Mutations in a helical minibinder against cytochrome c

An arginine sits in a loop at one edge of the binding site on this cytochrome c from Pseudomonadota, beside a helical surface rich in alanine and glutamine.

Target sequence: MRATPTKPILALTLASLLGACAHPGRHEQEAAGFVPGLGEIMAQTATRHAKLWFAGQAQNWALAAYEVDELHEGIEDAGKYHPTHKDIRQPIPDLLAQYLDQPLAALDQAVKTKNQQAFIANYDKLTAACNACHQATEFGFNVVVRPSFNPFANQAF

Starting binder, 75 residues: QQQLEEAEREMEERRRRFMENFPDFFDDLMKALAKSSGSGSGISSKAKEKIKKAFEDAFEQQMEAEMEQAERAMQ

In silico complex, binder last:
């Protein structure tokens, strides 16, 4: 590396270097090691699914709405960061939309209208949707259920 | 014994409600999927039947798992 043309090329090389440092691909490379696995996203989603049940049973509709929003974000992240997984033939975002979009929207509506009977019914439909996607992808050993007890000693509902 | 019988009745009632509401739920699901496809071509009859069966099987599996958990909790 020779600094022979110092005046205009130095300014050009400084701009090129700054442009290279701000390249969007660098952010993508640096973030690649921090992308959570699909299993980690699903584990967080399972926590939100469980908290949602207790929030709805307590008729804490503000907390229930928050948990529905967090479920939506987890499902979006699963499809965004894991468009393929193992030997699953269909794209993950397509599977998630096929099984989960309508049940999530219906549950969101039940929460917004503060309708506990609709909440309970749509919670069962959402749970069935989780399990249906697991069965359709040969992951049927993953069975999601309505919580049988409250494991959250540090959450008020 | 009575706790197990009560749990069985509750599971039967949940199964009945789910099955009664399932045709309307499945119709809503298929309508939403047709809109999201963007082309209007929708999903094939074979794909619709696969999704329908997956939901039916998944709900039965869920009910079995919850009943087994209830039985263990009462042991």
């Amino acid at each position: 590396m020779r600094a022979t043309p110092t005046k205009p090329i130095l300014a050009l090389t400084l701009a090129s270097l700054l442009g290279a440092c701000a390249h969007p691909g660098r952010h993508e490379q640096e973030a690649a090691g921090f992308v959570p696995g699909l299993g980690e996203i699903m584990a967080q989603t399972a926590t939100r699914h469980a908290k949602l049940w207790f929030a709805g049973q307590a008729q804490n509709w503000a907390l229930a709405a928050y948990e529905v929003d967090e479920l939506h974000e987890g499902i979006e992240d699963a499809g965004k960061y894991h468009p393929t997984h193992k030997d699953i033939r269909q794209p993950i975002p397509d599977l998630l939309a096929q099984y989960l979009d309508q049940p999530l929207a219906a549950l969101d509506q039940a929460v917004k209208t503060k309708n506990q009977q609709a909440f309970i019914a749509n919670y069962d439909k959402l749970t069935a949707a989780c399990n249906a996607c697991h069965q359709a992808t040969e992951f049927g050993f993953n069975v999601v259920v309505r919580p049988s007890f409250n494991p959250f000693a540090n959450q008020a509902f | 014994q009575q706790q197990l019988e009560e749990a069985e009745r509750e599971m039967e009632e949940r199964r009945r409600r789910f099955m009664e509401n399932f045709p309307d739920f499945f119709d809503d699901l298929m309508k939403a999927l047709a809109k999201s496809s963007g082309s209007g071509s929708g999903i094939s009859s074979k794909a619709k039947e696969k999704i329908k069966k997956a939901f039916e099987d998944a709900f039965e599996q869920q009910m079995e798992a919850e009943m087994e958990q209830a039985e263990r909790a009462m042991q």

The binder met the site with two helices. All structures and binding outcomes were computed, and none was measured. Mutations always refer to the binder, and target residues are identified as such.

(1) The first variant carried p.Lys50Trp and p.Asp57Ser in helix 2, where Lys50 grazed target Ala136 and Asp57 grazed target Gln135. In the model, the pair appeared to impair binding severely. No reliable binding pose emerged. Bulky tryptophan may have been hard to accommodate, but such marginal original contacts explained little.

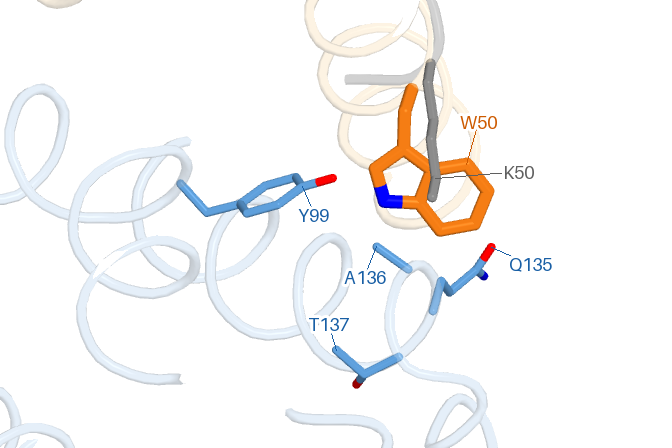
p.Lys50Trp overlaid on the earlier pose near target Gln135 and Ala136, with the old side chain gray, the new one orange and target residues blue. In every panel, a dashed line is a polar contact in that particular model; the discussion ignores those that don't recur across predictions.

(2) p.Leu33Gln replaced a helix 1 residue resting on target Gln98, while p.Phe55Leu replaced a helix 2 ring lying against target Tyr99, Ala128, Ala129 and Ala132. The computed outcome was positive for binding, and this became the best design so far. Gln33 added a hydrogen bond to the backbone of target Gln98, Leu55 kept only target Ala129 and Ala132, and Leu29 reached target Pro103. Either the new bond or a closer fit around the smaller leucine could have helped.

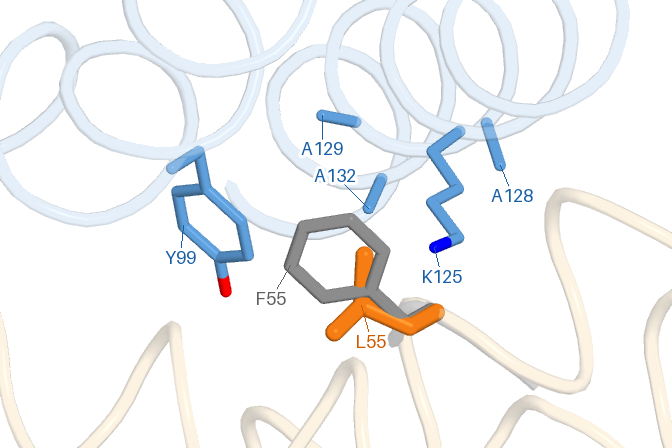
p.Phe55Leu beside target Tyr99, Ala128, Ala129 and Ala132.

(3) p.Asp28Tyr altered a helix 1 contact with target Gln102, and p.Leu55Phe restored the ring over target Ala129 and Ala132. Following these mutations, the target was predicted to be bound far worse than by the best design so far. The complex could not be modeled with confidence. Since the starting design had accommodated Phe55, the large Tyr28 was the likelier cause.

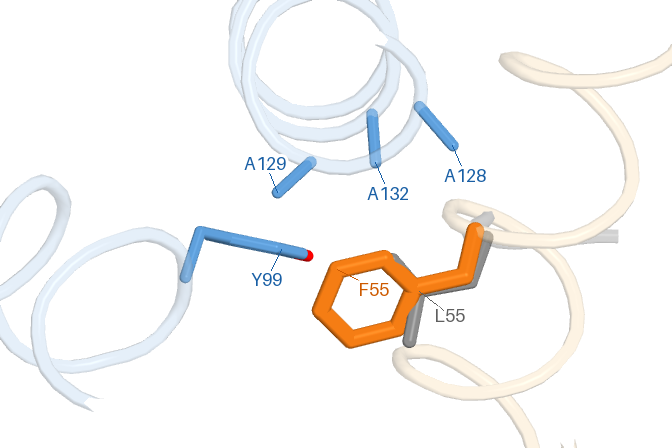
p.Leu55Phe overlaid on the earlier pose near target Ala129 and Ala132.

(4) p.Leu29Gln, p.Leu55Asp and p.Ala58Ile changed residues touching, respectively, target Pro103, target Ala129 and Ala132, and target Asn131 and Ala132. The set was judged a large loss for predicted binding. No dependable pose was found. Burying a carboxylate against alanines is usually costly, although the polar Gln29 or the bulkier Ile58 could also have been responsible.

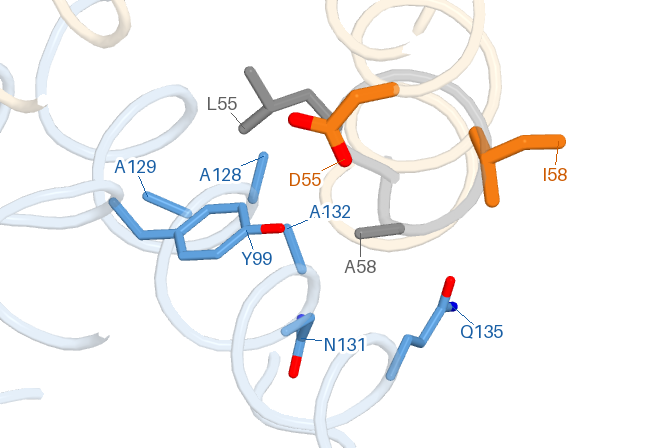
p.Ala58Ile and p.Leu55Asp overlaid on the earlier pose near target Ala128, Ala129, Asn131 and Ala132.

(5) p.Arg14Glu reversed a helix 1 charge that formed a salt bridge with target Asp124 while lying against target Arg146. It came with p.Gln61Glu in helix 2, where the glutamine hydrogen-bonded to target Gln135 and the Gly140 backbone. The variant was annotated as strongly affinity-lowering in the prediction. Glu14 paired with target Arg146 but faced the like charge of Asp124. Glu61 still touched target Val143 but lost both hydrogen bonds, plausibly because a carboxylate lacks the amide's donor group.

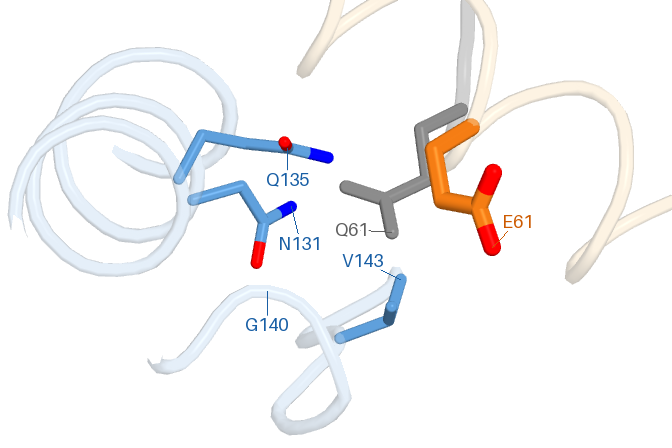
p.Gln61Glu beside target Gln135, Gly140 and Val143.

(6) p.Phe25Tyr added a hydroxyl to a helix 1 ring lying on target Pro103 and Lys125. p.Glu66Lys replaced a helix 2 residue that touched target Val145 and Arg146 and hydrogen-bonded to the latter's backbone. As modeled, the two appeared to weaken binding greatly. The binder had no trustworthy placement. Lysine may have been repelled by the target arginine, or the hydroxyl may have lacked room.

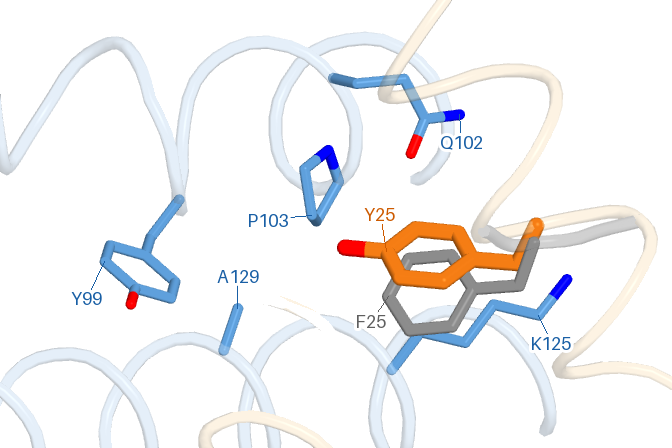
p.Phe25Tyr overlaid on the earlier pose near target Gln102, Pro103 and Lys125.

(7) p.Ala58Val enlarged the side chain facing target Asn131 and Ala132, and p.Glu66Trp replaced the contact with target Val145 and Arg146. The computed outcome was strongly negative for binding. No convincing pose was obtained. Branched valine may have crowded the target helix, and tryptophan could not accept a hydrogen bond as glutamate can.

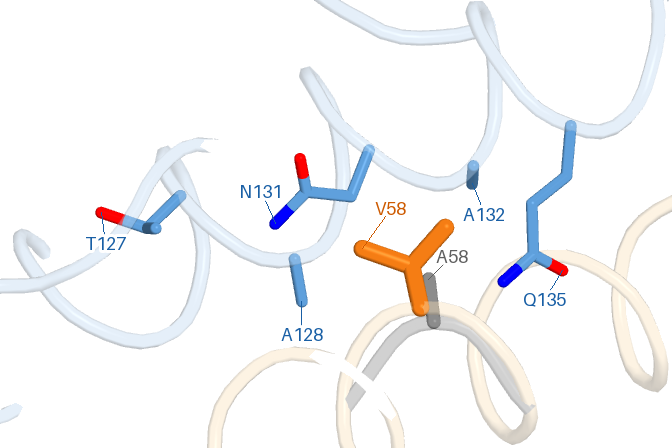
p.Ala58Val overlaid on the earlier pose near target Ala128, Asn131 and Ala132.

(8) p.Leu29Phe enlarged the residue on target Pro103, and p.Glu66Gln neutralized the one against target Val145 and Arg146. The target was then expected to be bound worse than by the best design so far. Phe29 also reached target Tyr99, and Gln66 kept the backbone hydrogen bond, but Ile51 left target Tyr99 and Leu55 left target Ala132. The ring may have displaced its neighbors, or the charge near target Arg146 may have been missed.

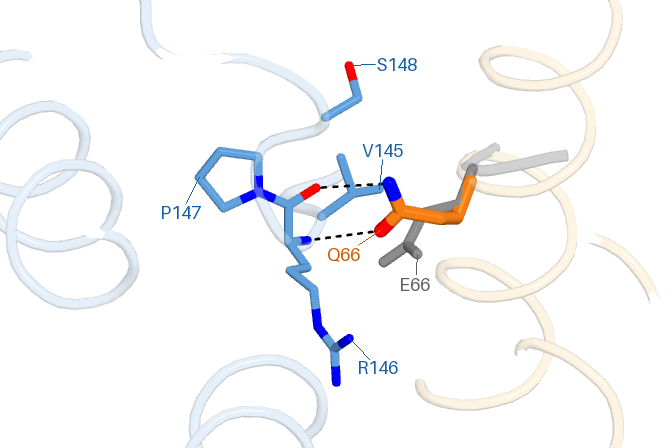
p.Glu66Gln beside target Val145 and Arg146.

(9) p.Gln33Ile removed the hydrogen bond to the backbone of target Gln98, while p.Ile51Met changed a helix 2 residue touching target Gln98 and Tyr99. The pair was a predicted gain for binding and was carried forward. Ile33 still rested on target Gln98, and Met51 kept both partners, so the hydrogen bond seemed dispensable. The contacts did not explain the gain, although flexible methionine may have fitted the tyrosine better.

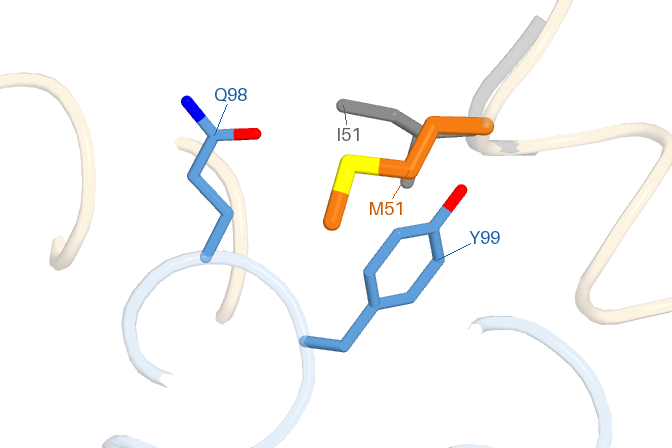
p.Ile51Met beside target Gln98 and Tyr99.

(10) p.Ile43Leu altered a loop residue that only brushed target Gln98, and p.Ala58Gly removed the methyl group against target Asn131 and Ala132. The variant was annotated as affinity-preserving in the model and was not adopted. Leu43 stayed peripheral, Gly58 only skimmed the target, and Asp57 settled against target Gln135. The methyl group therefore seemed inessential.

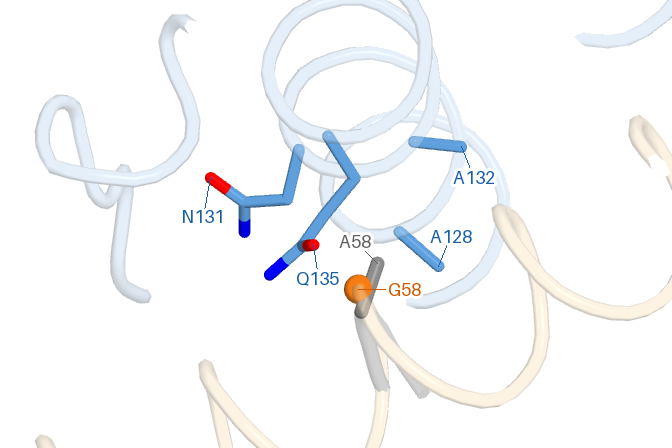
p.Ala58Gly beside target Ala128, Asn131, Ala132 and Gln135.

(11) p.Phe25Tyr, at the contact with target Pro103 and Lys125, was combined with p.Ala65Glu, which replaced a light touch on target Val143 and Val145, and p.Glu66Arg, against target Val145 and Arg146. Modeling indicated that they impaired binding severely. The binder took a different pose, with Tyr25 on target Phe141 and Asn142, Glu65 without a stable partner and Arg66 grazing target Gln135. Repulsion from target Arg146 was plausible, but this variant also shared Tyr25 with variant 6.

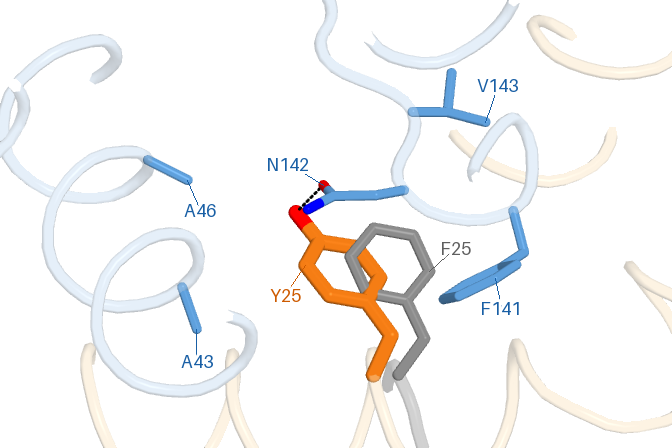
p.Phe25Tyr near target Phe141 and Asn142, with the earlier binder overlaid on the new pose.

(12) p.Phe25Leu and p.Asp28Asn changed helix 1 residues touching target Pro103 and Lys125, and target Gln102, respectively. p.Gln62Ser shortened a helix 2 residue on target Thr127 and Val145. The computed result was strongly negative for binding. The pose could not be established. Two smaller side chains may have left too little packing surface, though Asn28 could not be excluded.

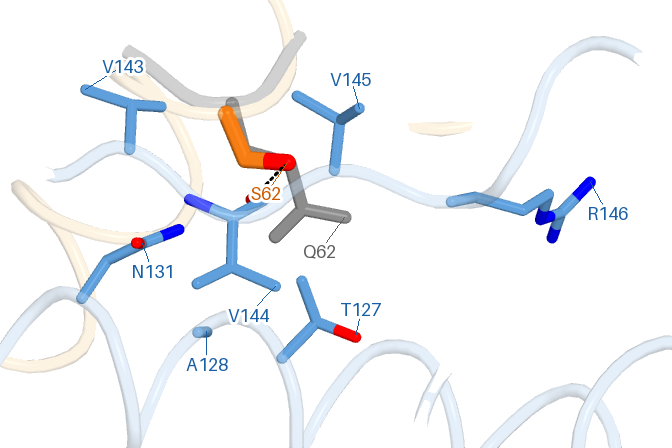
p.Gln62Ser overlaid on the earlier pose near target Thr127 and Val145.

(13) p.Asn21Glu changed a helix 1 residue with no lasting target contact, p.Ala32Ser one touching target Gln102, and p.Gln62Met the one on target Thr127 and Val145. The target was predicted to be bound better, making this the best design so far. Glu21 formed a salt bridge with target Lys125, Ser32 stayed on target Gln102, and Met62 lay across target Asp124, Thr127 and Ala128. Arg17 also reached target Ala121. Both the charge pair and the methionine packing may have contributed.

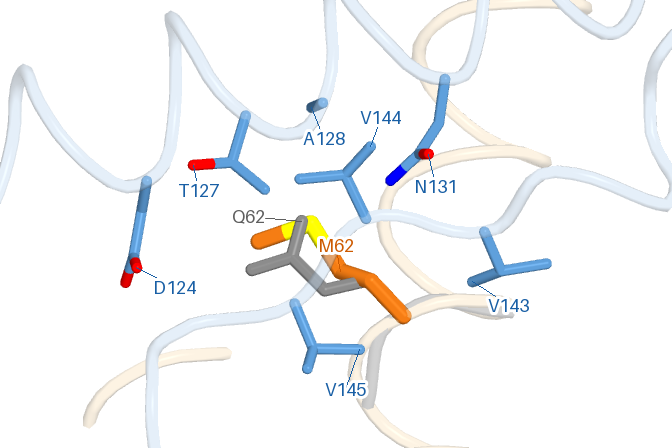
p.Gln62Met beside target Asp124, Thr127 and Ala128.

(14) p.Glu21Met removed the salt bridge with target Lys125, and p.Glu66Gln neutralized the residue against target Val145 and Arg146. Together they amounted to a large loss for modeled binding. Met21 touched target Ala121 and Lys125, and Gln66 retained its contacts, but Arg17, Phe18 and Phe25 each lost a target partner. Losing acidic groups beside basic target residues was the likely reason, although neither mutation was tested alone.

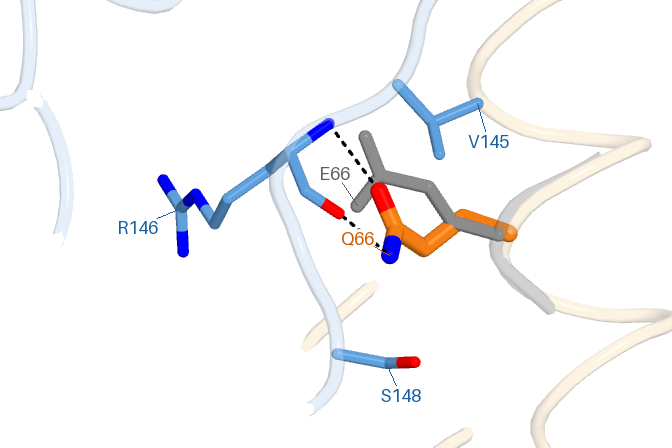
p.Glu66Gln beside target Val145, Arg146 and Ser148.

(15) p.Asp57Asn neutralized a residue grazing target Gln135, and p.Gln75Gly changed the C-terminal residue, which had no persistent target contact. The variant was classed as preserving predicted affinity and was not kept. Both positions remained as peripheral as before, which probably explained the indifference.

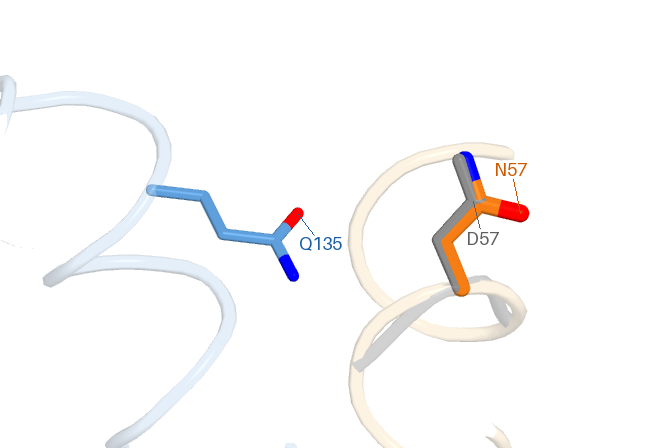
p.Asp57Asn beside target Gln135.

(16) p.Phe18Tyr added a hydroxyl to a helix 1 ring on target Lys125 and Ala128, while p.Ala58Gly trimmed the residue against target Ala128, Asn131 and Ala132. In the model, binding appeared essentially unaffected, and the mutations were not retained. Tyr18 kept both partners, and the Gly58 backbone hydrogen-bonded to target Asn131, perhaps offsetting the lost packing.

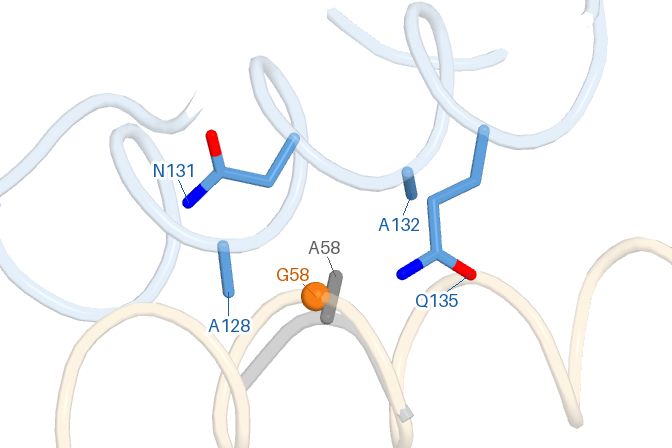
p.Ala58Gly beside target Ala128, Asn131 and Ala132.

The best design overall was variant 13, with a confidently modeled interface and far better predicted binding than the start. It carried p.Asn21Glu, p.Ala32Ser, p.Leu33Ile, p.Ile51Met, p.Phe55Leu and p.Gln62Met.

Final binder sequence: QQQLEEAEREMEERRRRFMEEFPDFFDDLMKSIAKSSGSGSGISSKAKEKMKKALEDAFEQMMEAEMEQAERAMQ

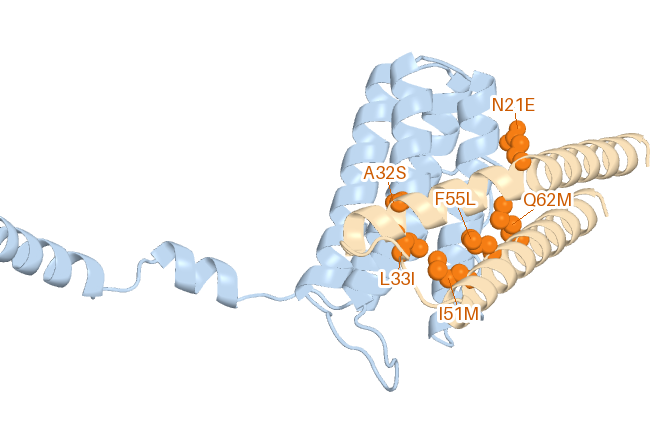
The final complex, with the target pale blue, the binder pale orange and side chains that differ from the start as orange spheres.

The predictions favored nonpolar packing over the target's helices: an aromatic ring at binder position 18, Phe25 and Leu29 on target Pro103, Ile33 and Met51 around target Gln98, and Leu55 and Met62 along the alanine-rich face. Binder position 58 tolerated alanine or glycine. Around this core, the models favored matched polar groups, with Arg14 at target Asp124, Glu21 at target Lys125, Glu10 and Glu66 near target Arg146, and Gln61 bonding to target Gln135 and the Gly140 backbone.

Because mutations always came in groups, individual preferences remained inferences. With that limit, the predictions argued against replacing binder Phe25 or Glu66, placing branched side chains at 58, burying an acid at 55, or introducing acids at 14 and 61 together.